Reshaping a nanobody against PYR1

The target is the abscisic acid receptor PYR1 of Arabidopsis thaliana: MPSELTPEERSELKNSIAEFHTYQLDPGSCSSLHAQRIHAPPELVWSIVRRFDKPQTYKHFIKSCSVEQNFEMRVGCTRDVIVISGLPANTSTERLDILDDERRVTGFSIIGGEHRLTNYKSVTTVHRFEKENRIWTVVLESYVVDMPEGNSEDDTRMFADTVVKLNLQKLATVAEAMARNSGDGSGSQVT

The starting binder is a nanobody, numbered sequentially rather than by an antibody scheme: EVQLVESGGGLVQPGGSLTLSCAASGFISSDYVMAWYRQAPGKKRELVAAIFSADIIAYMDSVKGRFTISRDNAKNSVYLQMNSLRAEDTAVYYCARLYRAEFFTISWGQGTLVTVSS

The two are predicted to dock like this:
């Protein structure tokens, strides 16, 4: 359970964590769960996160993202990501595993590329909170990954956690900026 | 291989400031993500700030607005300016280089202690 959540947020998210962010770990794999509070409506946050073909809009370290001709965004589709140099991976081929607009759940697997991450799988969920005419969002992102031979669990976890935290923070910055710029007819302001 | 040596830690009053420095014995070109982590007694090591370039920087939420990470690749150095320090900032601070290798590892420094106490 991420420690930065309020008791109320933890209580509301408990079932979603059990359903989408709980892993049965094999020996030699590790998992982690991260939370990011975002002062923007969940519909706006979801509109960003759901774009499997546009990860660069909210993720650091992406030079480009390519998809096949006649791309349709559906489970099983892939993207080829080229990362900005200075990260361990130059390329990454990723497959969309989950896209559920009703529940605001998306997930992907890394299936190839020039990197050492093996069997990386990630799930992101977007959650609405509302109190006293204030609306905000909590995003949960979890992953499971095999530890490369020679790495400790701590090093693998810290590397993956660093990338996930950086990207969630960028998502928050982008979404909050968009929310501030779109005060066009909502009865409530996002703070 | 790279060796990272932190300096600048010490005892400081709440509300005070410190600058941490990290000197690298090897190359830390703009191709590497550099970071500061910290570990308070009884807690796991956690990210404080990370820098890839002047335009790609991230902070832990609790330090945003108070801490500034920077790098000087010509001097093979990374800095953490810490302002408005609080008791909860007390920890050993570690410089880190995140890099591509066969093993997908982090190079750690030895750490420098920051104590925020009246």

All structures and outcomes here are computed predictions, untested by experiment.

The binder's Glu102, in the CDR3 loop, makes a backbone hydrogen bond to the target's Arg116. Is changing Glu102 to Leu bad news for predicted binding? Yes, slightly, so the starting design remains the parent sequence, on which each mutant is built until one improves on it. Leu102 rests against the target's Asn90. The Arg116 bond disappears, as does one from the binder's Tyr59 to the target's Gln169, which may explain the small cost.

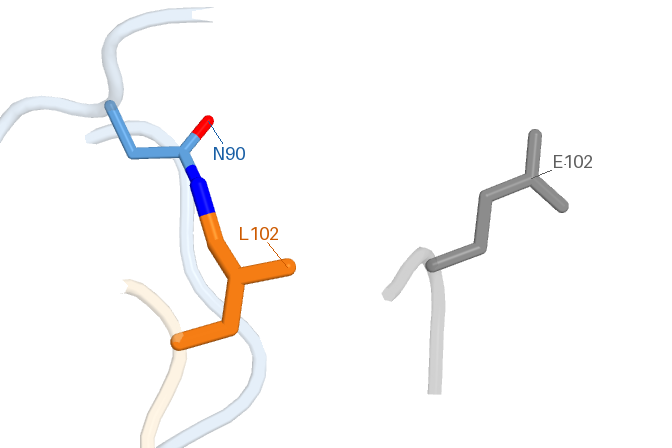
Glu102 to Leu beside the target's Asn90, with the old side chain gray, the new one orange and target residues blue. In every panel, a dashed line is a polar contact in that particular model; the text counts only contacts that most of the models share.

The binder's Ala50, in CDR2, sits against Leu166 on a target helix. Can Ala50 to His be regarded as beneficial for modelled binding? No, it is highly detrimental. The binder can no longer be placed reliably, suggesting that a bulky, polar ring does not fit against this helix.

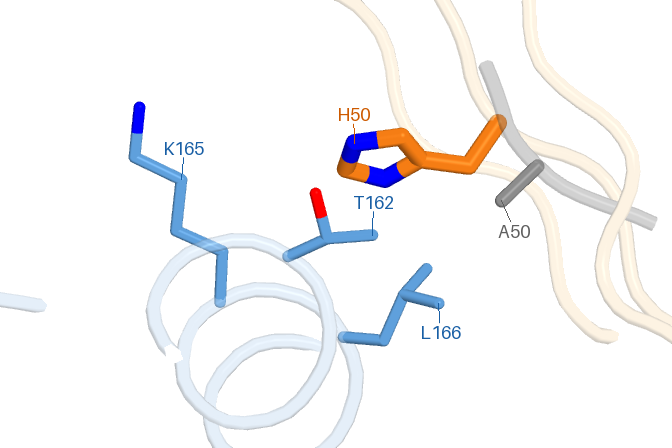
Ala50 to His, with the target's Thr162, Lys165 and Leu166.

Ile56 touches the target's His60, Arg100 grazes its Asn90, and Phe104 lies against its Arg116, Leu117 and Phe159. Assuming a mutant with Ile56 to Asn, Arg100 to Gly and Phe104 to Ile were built, would it be expected to beat the parent sequence? Most likely, yes, and all three changes carry forward. Ile104 keeps the same partners, including a backbone bond to the target's Asn151, so an aromatic ring seems unnecessary there. Asn56 and Gly100 make little contact, and no single change can take the credit.

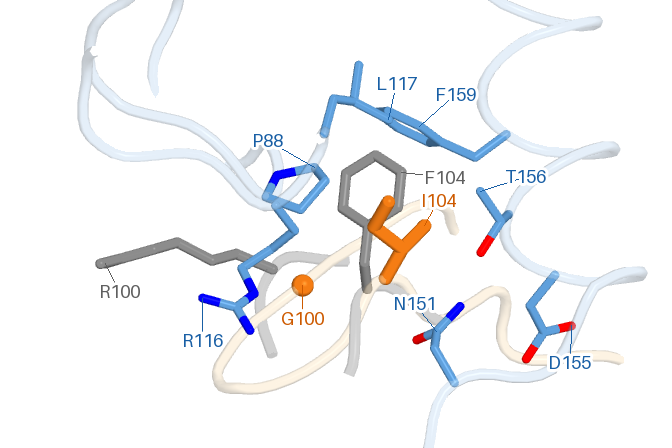
Phe104 to Ile and Arg100 to Gly, with the target's Pro88, Arg116, Leu117 and Phe159.

Asp31 now hydrogen-bonds to the target's Ser85, Tyr99 brushes its Pro88, and Ile104 holds the contacts just described. Are Asp31 to Tyr, Tyr99 to Ala and Ile104 to Met bad news for predicted binding? No, neither good nor bad, and the parent sequence stays. Tyr31 makes backbone bonds with the target's Ser85 and Gly86, while Met104 lets go of its Arg116 and Asn151. Gains and losses may cancel.

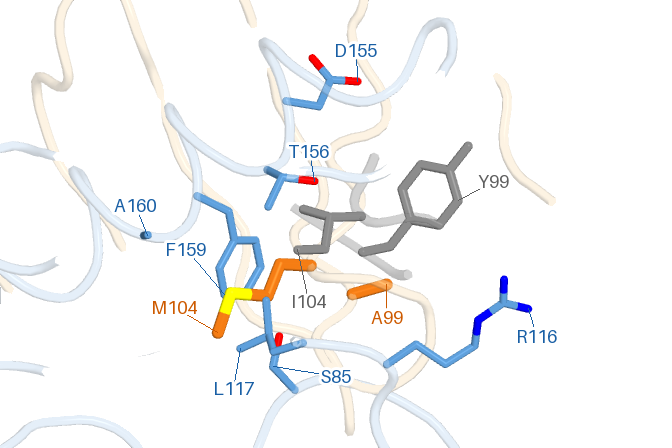
Ile104 to Met and Tyr99 to Ala, with the target's Ser85, Leu117 and Phe159.

Is Asp31 to Tyr alone, replacing that partner of the target's Ser85, beneficial in the model? No, it is inconsequential. The binder shifts and Tyr31 leans on the target's Ile84 and Ser85, so the aspartate's hydrogen bond appears dispensable.

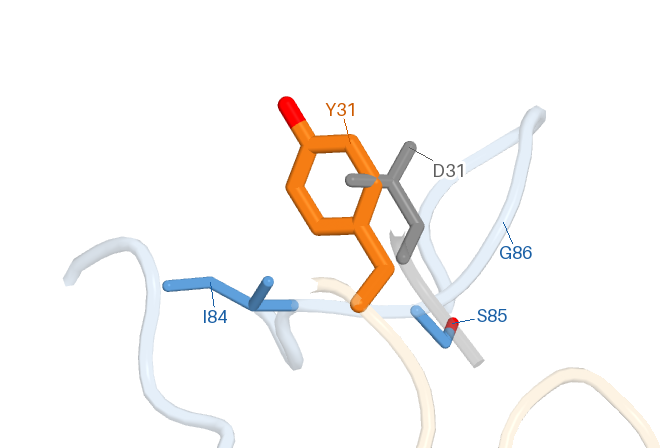
Asp31 to Tyr, with the target's Ile84, Ser85 and Gly86.

Phe52 covers the target's His60, Phe61 and Leu166, Ala58 just reaches its His60 and Leu166, and Phe103 rests on its Gly150. Would Phe52 to Val, Ala58 to Val and Phe103 to Gln beat the parent sequence? Probably not; the mutant is predicted to fall short. Val52 loses Leu166, although Val58 meets it, and Gln103 makes only glancing contacts. The binder's Lys44 also nears the target's Arg157, so charge repulsion may contribute.

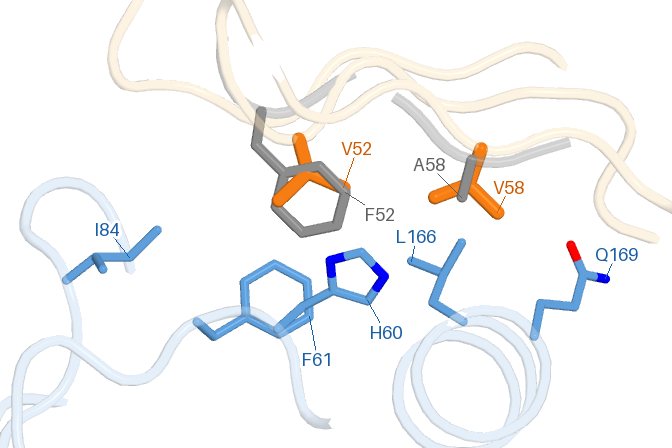
Phe52 to Val and Ala58 to Val, with the target's His60, Phe61, Leu166 and Gln169.

Ala101 skims the target's Arg116, to which Glu102 makes its backbone bond. Are Ala101 to Val and Glu102 to Leu, together with Ala58 to Val and Phe103 to Gln, bad news for predicted binding? Probably, yes. Val101 gains the target's Phe61, Phe159 and Val163, and Leu102 gains partners including its Val83 and Leu117. This added packing does not explain a decline, though the binder's Lys44 again approaches the target's Arg157.

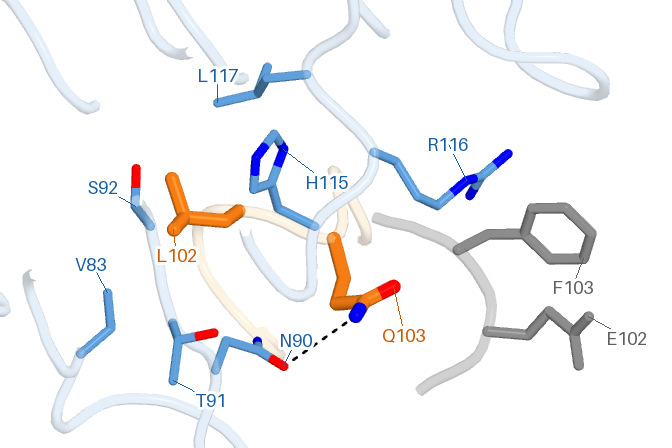
Glu102 to Leu and Phe103 to Gln, with the target's Val83, Asn90, Arg116 and Leu117.

Gly100 hardly reaches the target's Pro88, Ala101 and Glu102 adjoin its Arg116, and Ile106 sits on its Met158 and Phe159. Can Gly100 to Ile, Ala101 to Asp, Glu102 to Gln and Ile106 to Phe be regarded as beneficial? No, the set is predicted to be detrimental. Ile100 meets the target's Phe61 and Phe159, Asp101 hydrogen-bonds to its Ser85 and Asn90, and Phe106 adds its Asp155. The cost of burying a charge or fitting a larger ring may outweigh these gains.

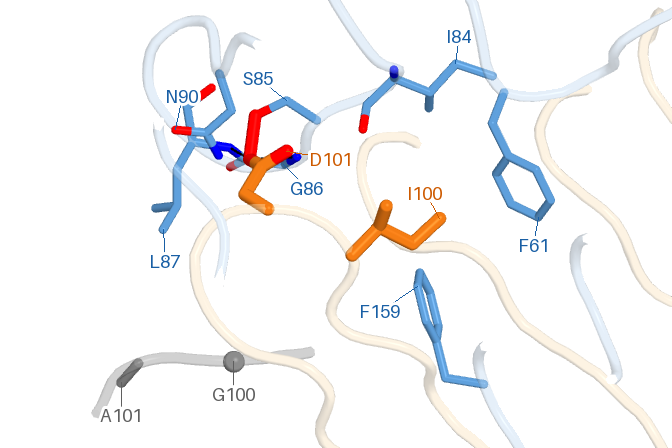
Ala101 to Asp and Gly100 to Ile, with the target's Phe61, Ser85, Asn90 and Phe159.

Return to Phe52 on the target's His60, Phe61 and Leu166, Tyr99 near its Pro88, and Phe103 on its Gly150. Would Phe52 to Val, Tyr99 to Ser and Phe103 to Gln outdo the parent sequence? Probably not; the model puts them even. The binder shifts, and Val52 keeps only His60, while Gln103 hydrogen-bonds to the target's Arg116, perhaps in compensation.

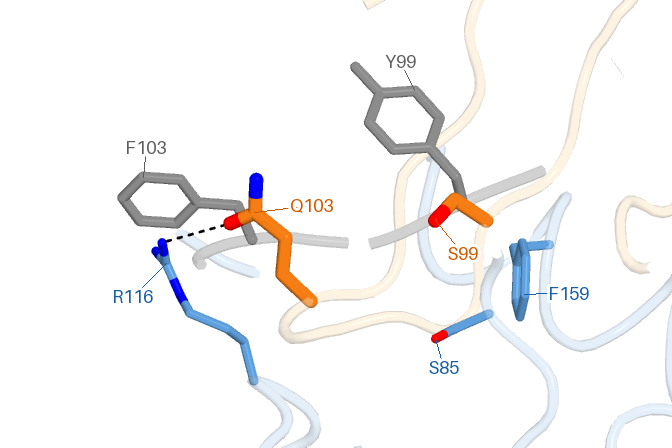
Phe103 to Gln and Tyr99 to Ser, with the target's Ser85, Arg116 and Phe159.

Val33 touches the target's Phe61 and Leu87, and Phe103 its Gly150, while Gly100 and Ala101 make scant contact. Are Val33 to Met, Gly100 to Met, Ala101 to Phe and Phe103 to Tyr bad news for computed binding? No, neither good nor bad. Met100 reaches the target's Leu117 and Phe159, and Phe101 spreads over its Val83, Ile84, Ser85 and Asn90. The binder's Phe52 leaves the target's His60 and Leu166, however, possibly offsetting that packing.

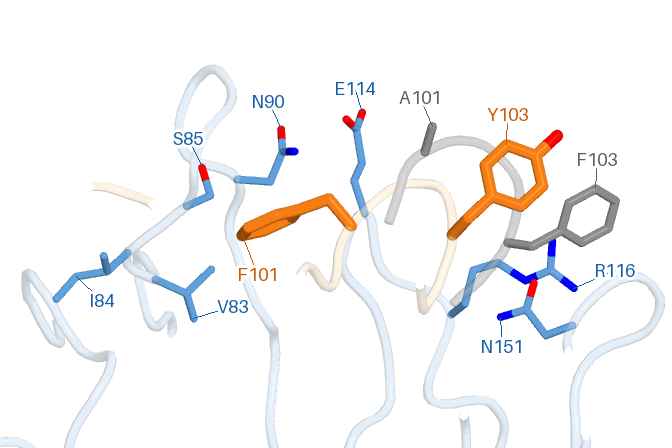
Ala101 to Phe and Phe103 to Tyr, with the target's Val83, Asn90, Arg116 and Asn151.

Tyr32, in the binder's CDR1, lies against the target's Gly86. Does Tyr32 to Asp benefit predicted engagement? No, it is inconsequential. Asp32 finds no lasting partner, suggesting that the ring's contact matters little.

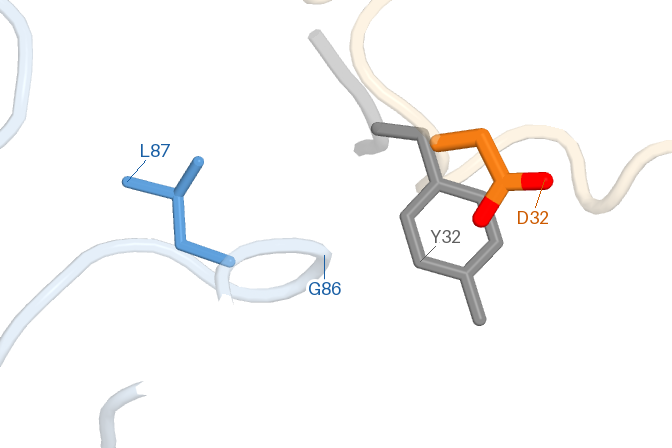
Tyr32 to Asp, with the target's Gly86 and Leu87.

Asp31 to Asn removes the charge from the residue bonded to the target's Ser85. If built, would this mutant beat the parent sequence? Probably not; they are expected to be even. The binder shifts and Asn31 settles against the target's Ile84, another sign that this position is tolerant.

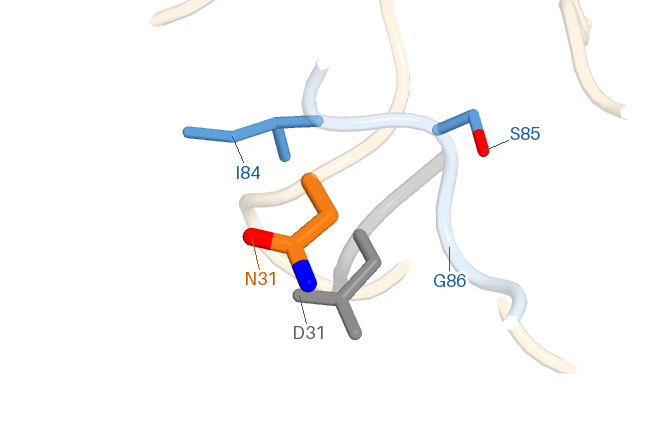
Asp31 to Asn, with the target's Ile84, Ser85 and Gly86.

With Asp31 on the target's Ser85, Tyr99 and Gly100 near its Pro88, and Phe103 on its Gly150, are Asp31 to Arg, Tyr99 to Phe, Gly100 to Phe and Phe103 to Thr bad news? No, predicted binding is about the same. Phe100 nestles among the target's Val83, His115, Leu117 and Phe159, but the binder's Phe52 loses the target's His60 and Phe61. One patch again seems to be traded for another.

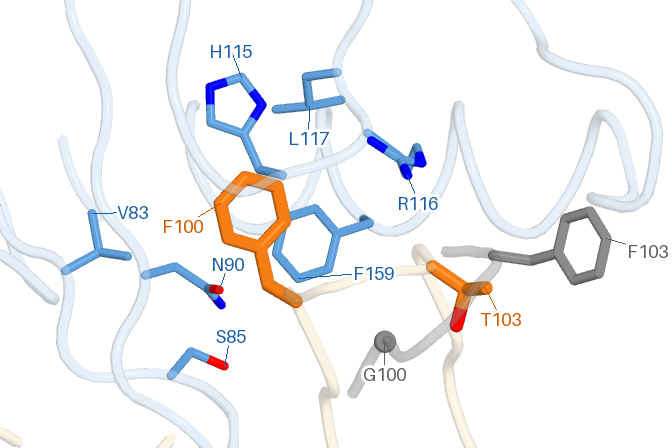
Gly100 to Phe and Phe103 to Thr, with the target's Val83, His115, Leu117 and Phe159.

Val33 and Phe52 share the target's Phe61, while Ile106 holds its Met158 and Phe159. Can Val33 to Ile, Phe52 to His and Ile106 to Tyr be considered beneficial for modelled binding? No, they are detrimental. The binder docks differently, with His52 retaining only Phe61 and Tyr106 leaving the helix to graze the target's Leu87. The more polar rings may suit these largely hydrophobic sites poorly.

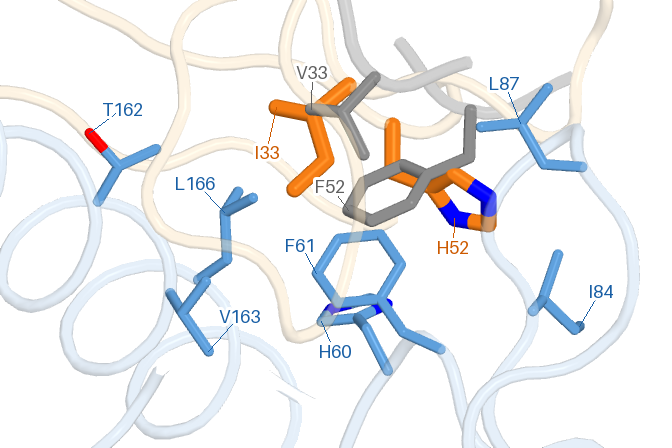
Val33 to Ile and Phe52 to His, with the target's His60, Phe61 and Leu166.

Phe52 and Ala58 lie by the target's His60 and Leu166, and Ile104 and Ile106 share its Phe159. Would Phe52 to Leu, Ala58 to Tyr, Ile104 to Val and Ile106 to Tyr beat the parent sequence? No, the mutant is predicted to fall far short. In a shifted pose, Leu52 loses the target's Phe61 and Leu166, and Val104 loses its Arg116, Leu117 and Asn151. Both tyrosines find contacts, but apparently not enough to compensate.

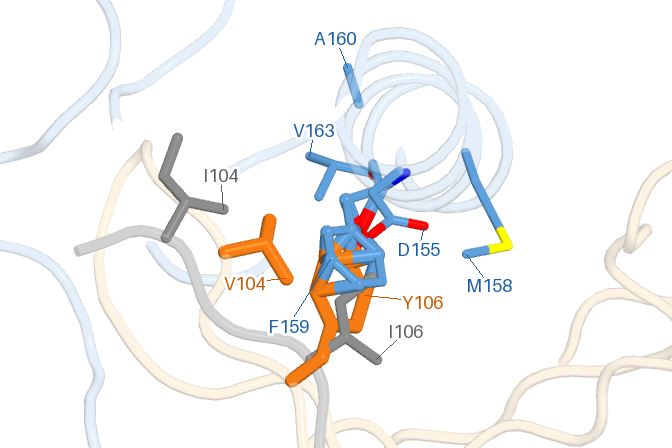
Ile104 to Val and Ile106 to Tyr, with the target's Asp155, Met158 and Phe159.

Is Phe103 to Asp, which takes a ring off the target's Gly150, bad news for predicted binding? No, neither good nor bad. Asp103 forms a salt bridge with the target's Arg116, which may only repay the lost packing and the cost of drawing charges out of water.

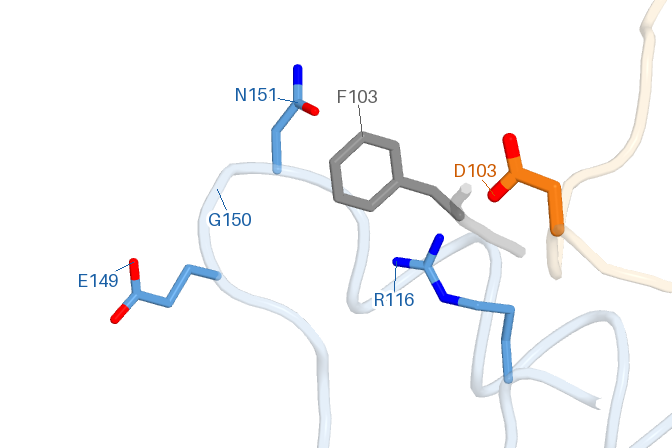
Phe103 to Asp, with the target's Arg116, Gly150 and Asn151.

Val33 contacts the target's Phe61 and Leu87, and Glu102 its Arg116, while the binder's Ile57 and Thr105 have no stable partners. Are Val33 to Ile, Ile57 to Thr, Glu102 to Leu and Thr105 to Phe beneficial for predicted engagement? Yes, and this mutant becomes the parent sequence. Ile33 keeps Phe61, Thr57 stays clear, and Leu102 and Phe105 only brush the target. The binder's Tyr99 and Ala101 now meet the target's Leu87, hinting at a better-seated loop, but the contacts do not reveal which change helps.

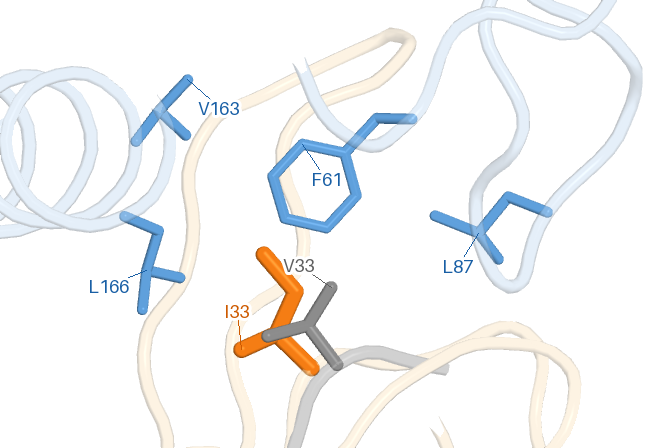
Val33 to Ile, with the target's Phe61, Leu87, Val163 and Leu166.

Would Tyr99 to Ala, removing the ring now against the target's Leu87, beat this parent sequence? Probably not; they are predicted to be even, so tyrosine stays. Ala99 scarcely reaches the target, but the binder shifts and its Arg45 meets the target's Met158, perhaps helping to balance the loss.

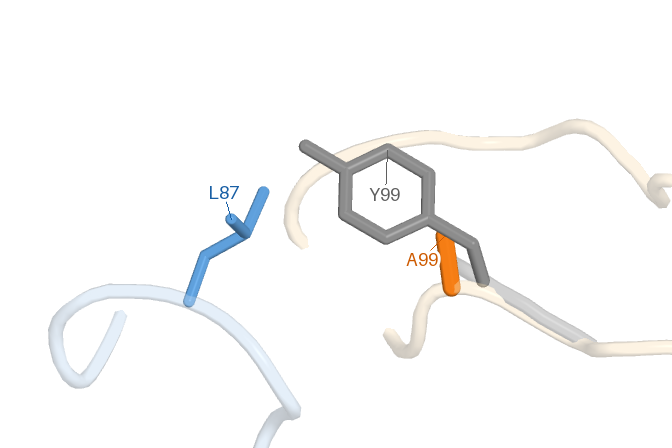
Tyr99 to Ala, with the target's Leu87.

Ala101 also rests on the target's Leu87. Is Ala101 to Ile bad news for predicted binding? No, it is good news, and the change is kept. Ile101 spans the target's Val83 and Phe159, plausibly filling hydrophobic space that alanine cannot. Valine and phenylalanine here came in mutants that did not improve, so the benefit may depend on shape and on the surrounding loop.

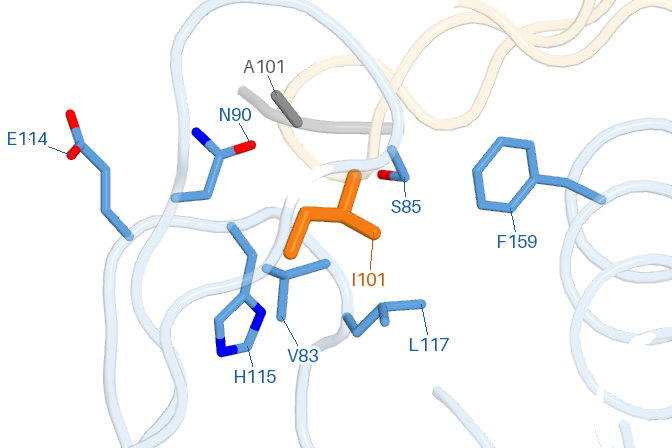
Ala101 to Ile, with the target's Val83, Asn90, Leu117 and Phe159.

The best design combines Val33 to Ile, Ile56 to Asn, Ile57 to Thr, Arg100 to Gly, Ala101 to Ile, Glu102 to Leu, Phe104 to Ile and Thr105 to Phe. Its interface is confidently modelled, and it is predicted to bind far better than the starting nanobody.

Its sequence is: EVQLVESGGGLVQPGGSLTLSCAASGFISSDYIMAWYRQAPGKKRELVAAIFSADNTAYMDSVKGRFTISRDNAKNSVYLQMNSLRAEDTAVYYCARLYGILFIFISWGQGTLVTVSS

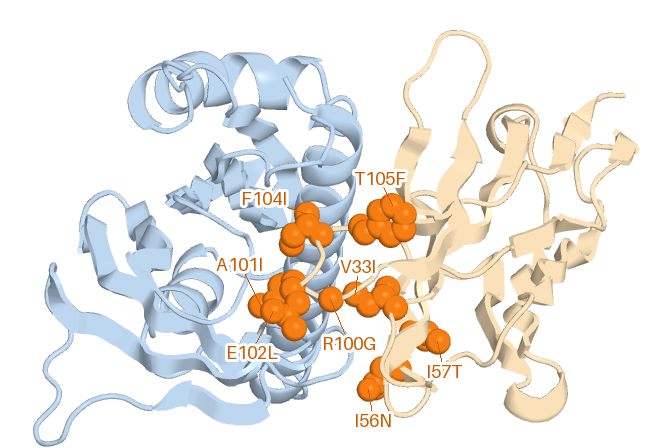
The whole final complex, with the target pale blue, the binder pale orange and side chains that differ from the start as orange spheres.

The predictions favor well-fitted hydrophobic side chains around the target's Phe159, supplied by the binder's Leu98, Ile101 and Ile104, with Ile101 the only gain traced to a single change. A second patch, the target's His60, Phe61 and Leu166, is covered by an aliphatic residue at binder position 33, phenylalanine at 52 and a small alanine at 50. The binder's framework residues Tyr37, Arg45, Leu47 and Trp108 hold the target helix at Met158 and Thr162. Backbone hydrogen bonds link binder positions 59, 103 and 104 to the target's Gln169, Arg116 and Asn151, respectively.

Binder positions 31, 32, 99 and 103 tolerate the single changes tried, and even a new salt bridge brings no predicted gain. The predictions argue most directly against histidine at 50. They also lean against larger residues at 58, aromatic rings at 106 and replacing Phe52, although those changes appear only in combinations. Above all, they favor adding packing at one patch while preserving the fit at the other.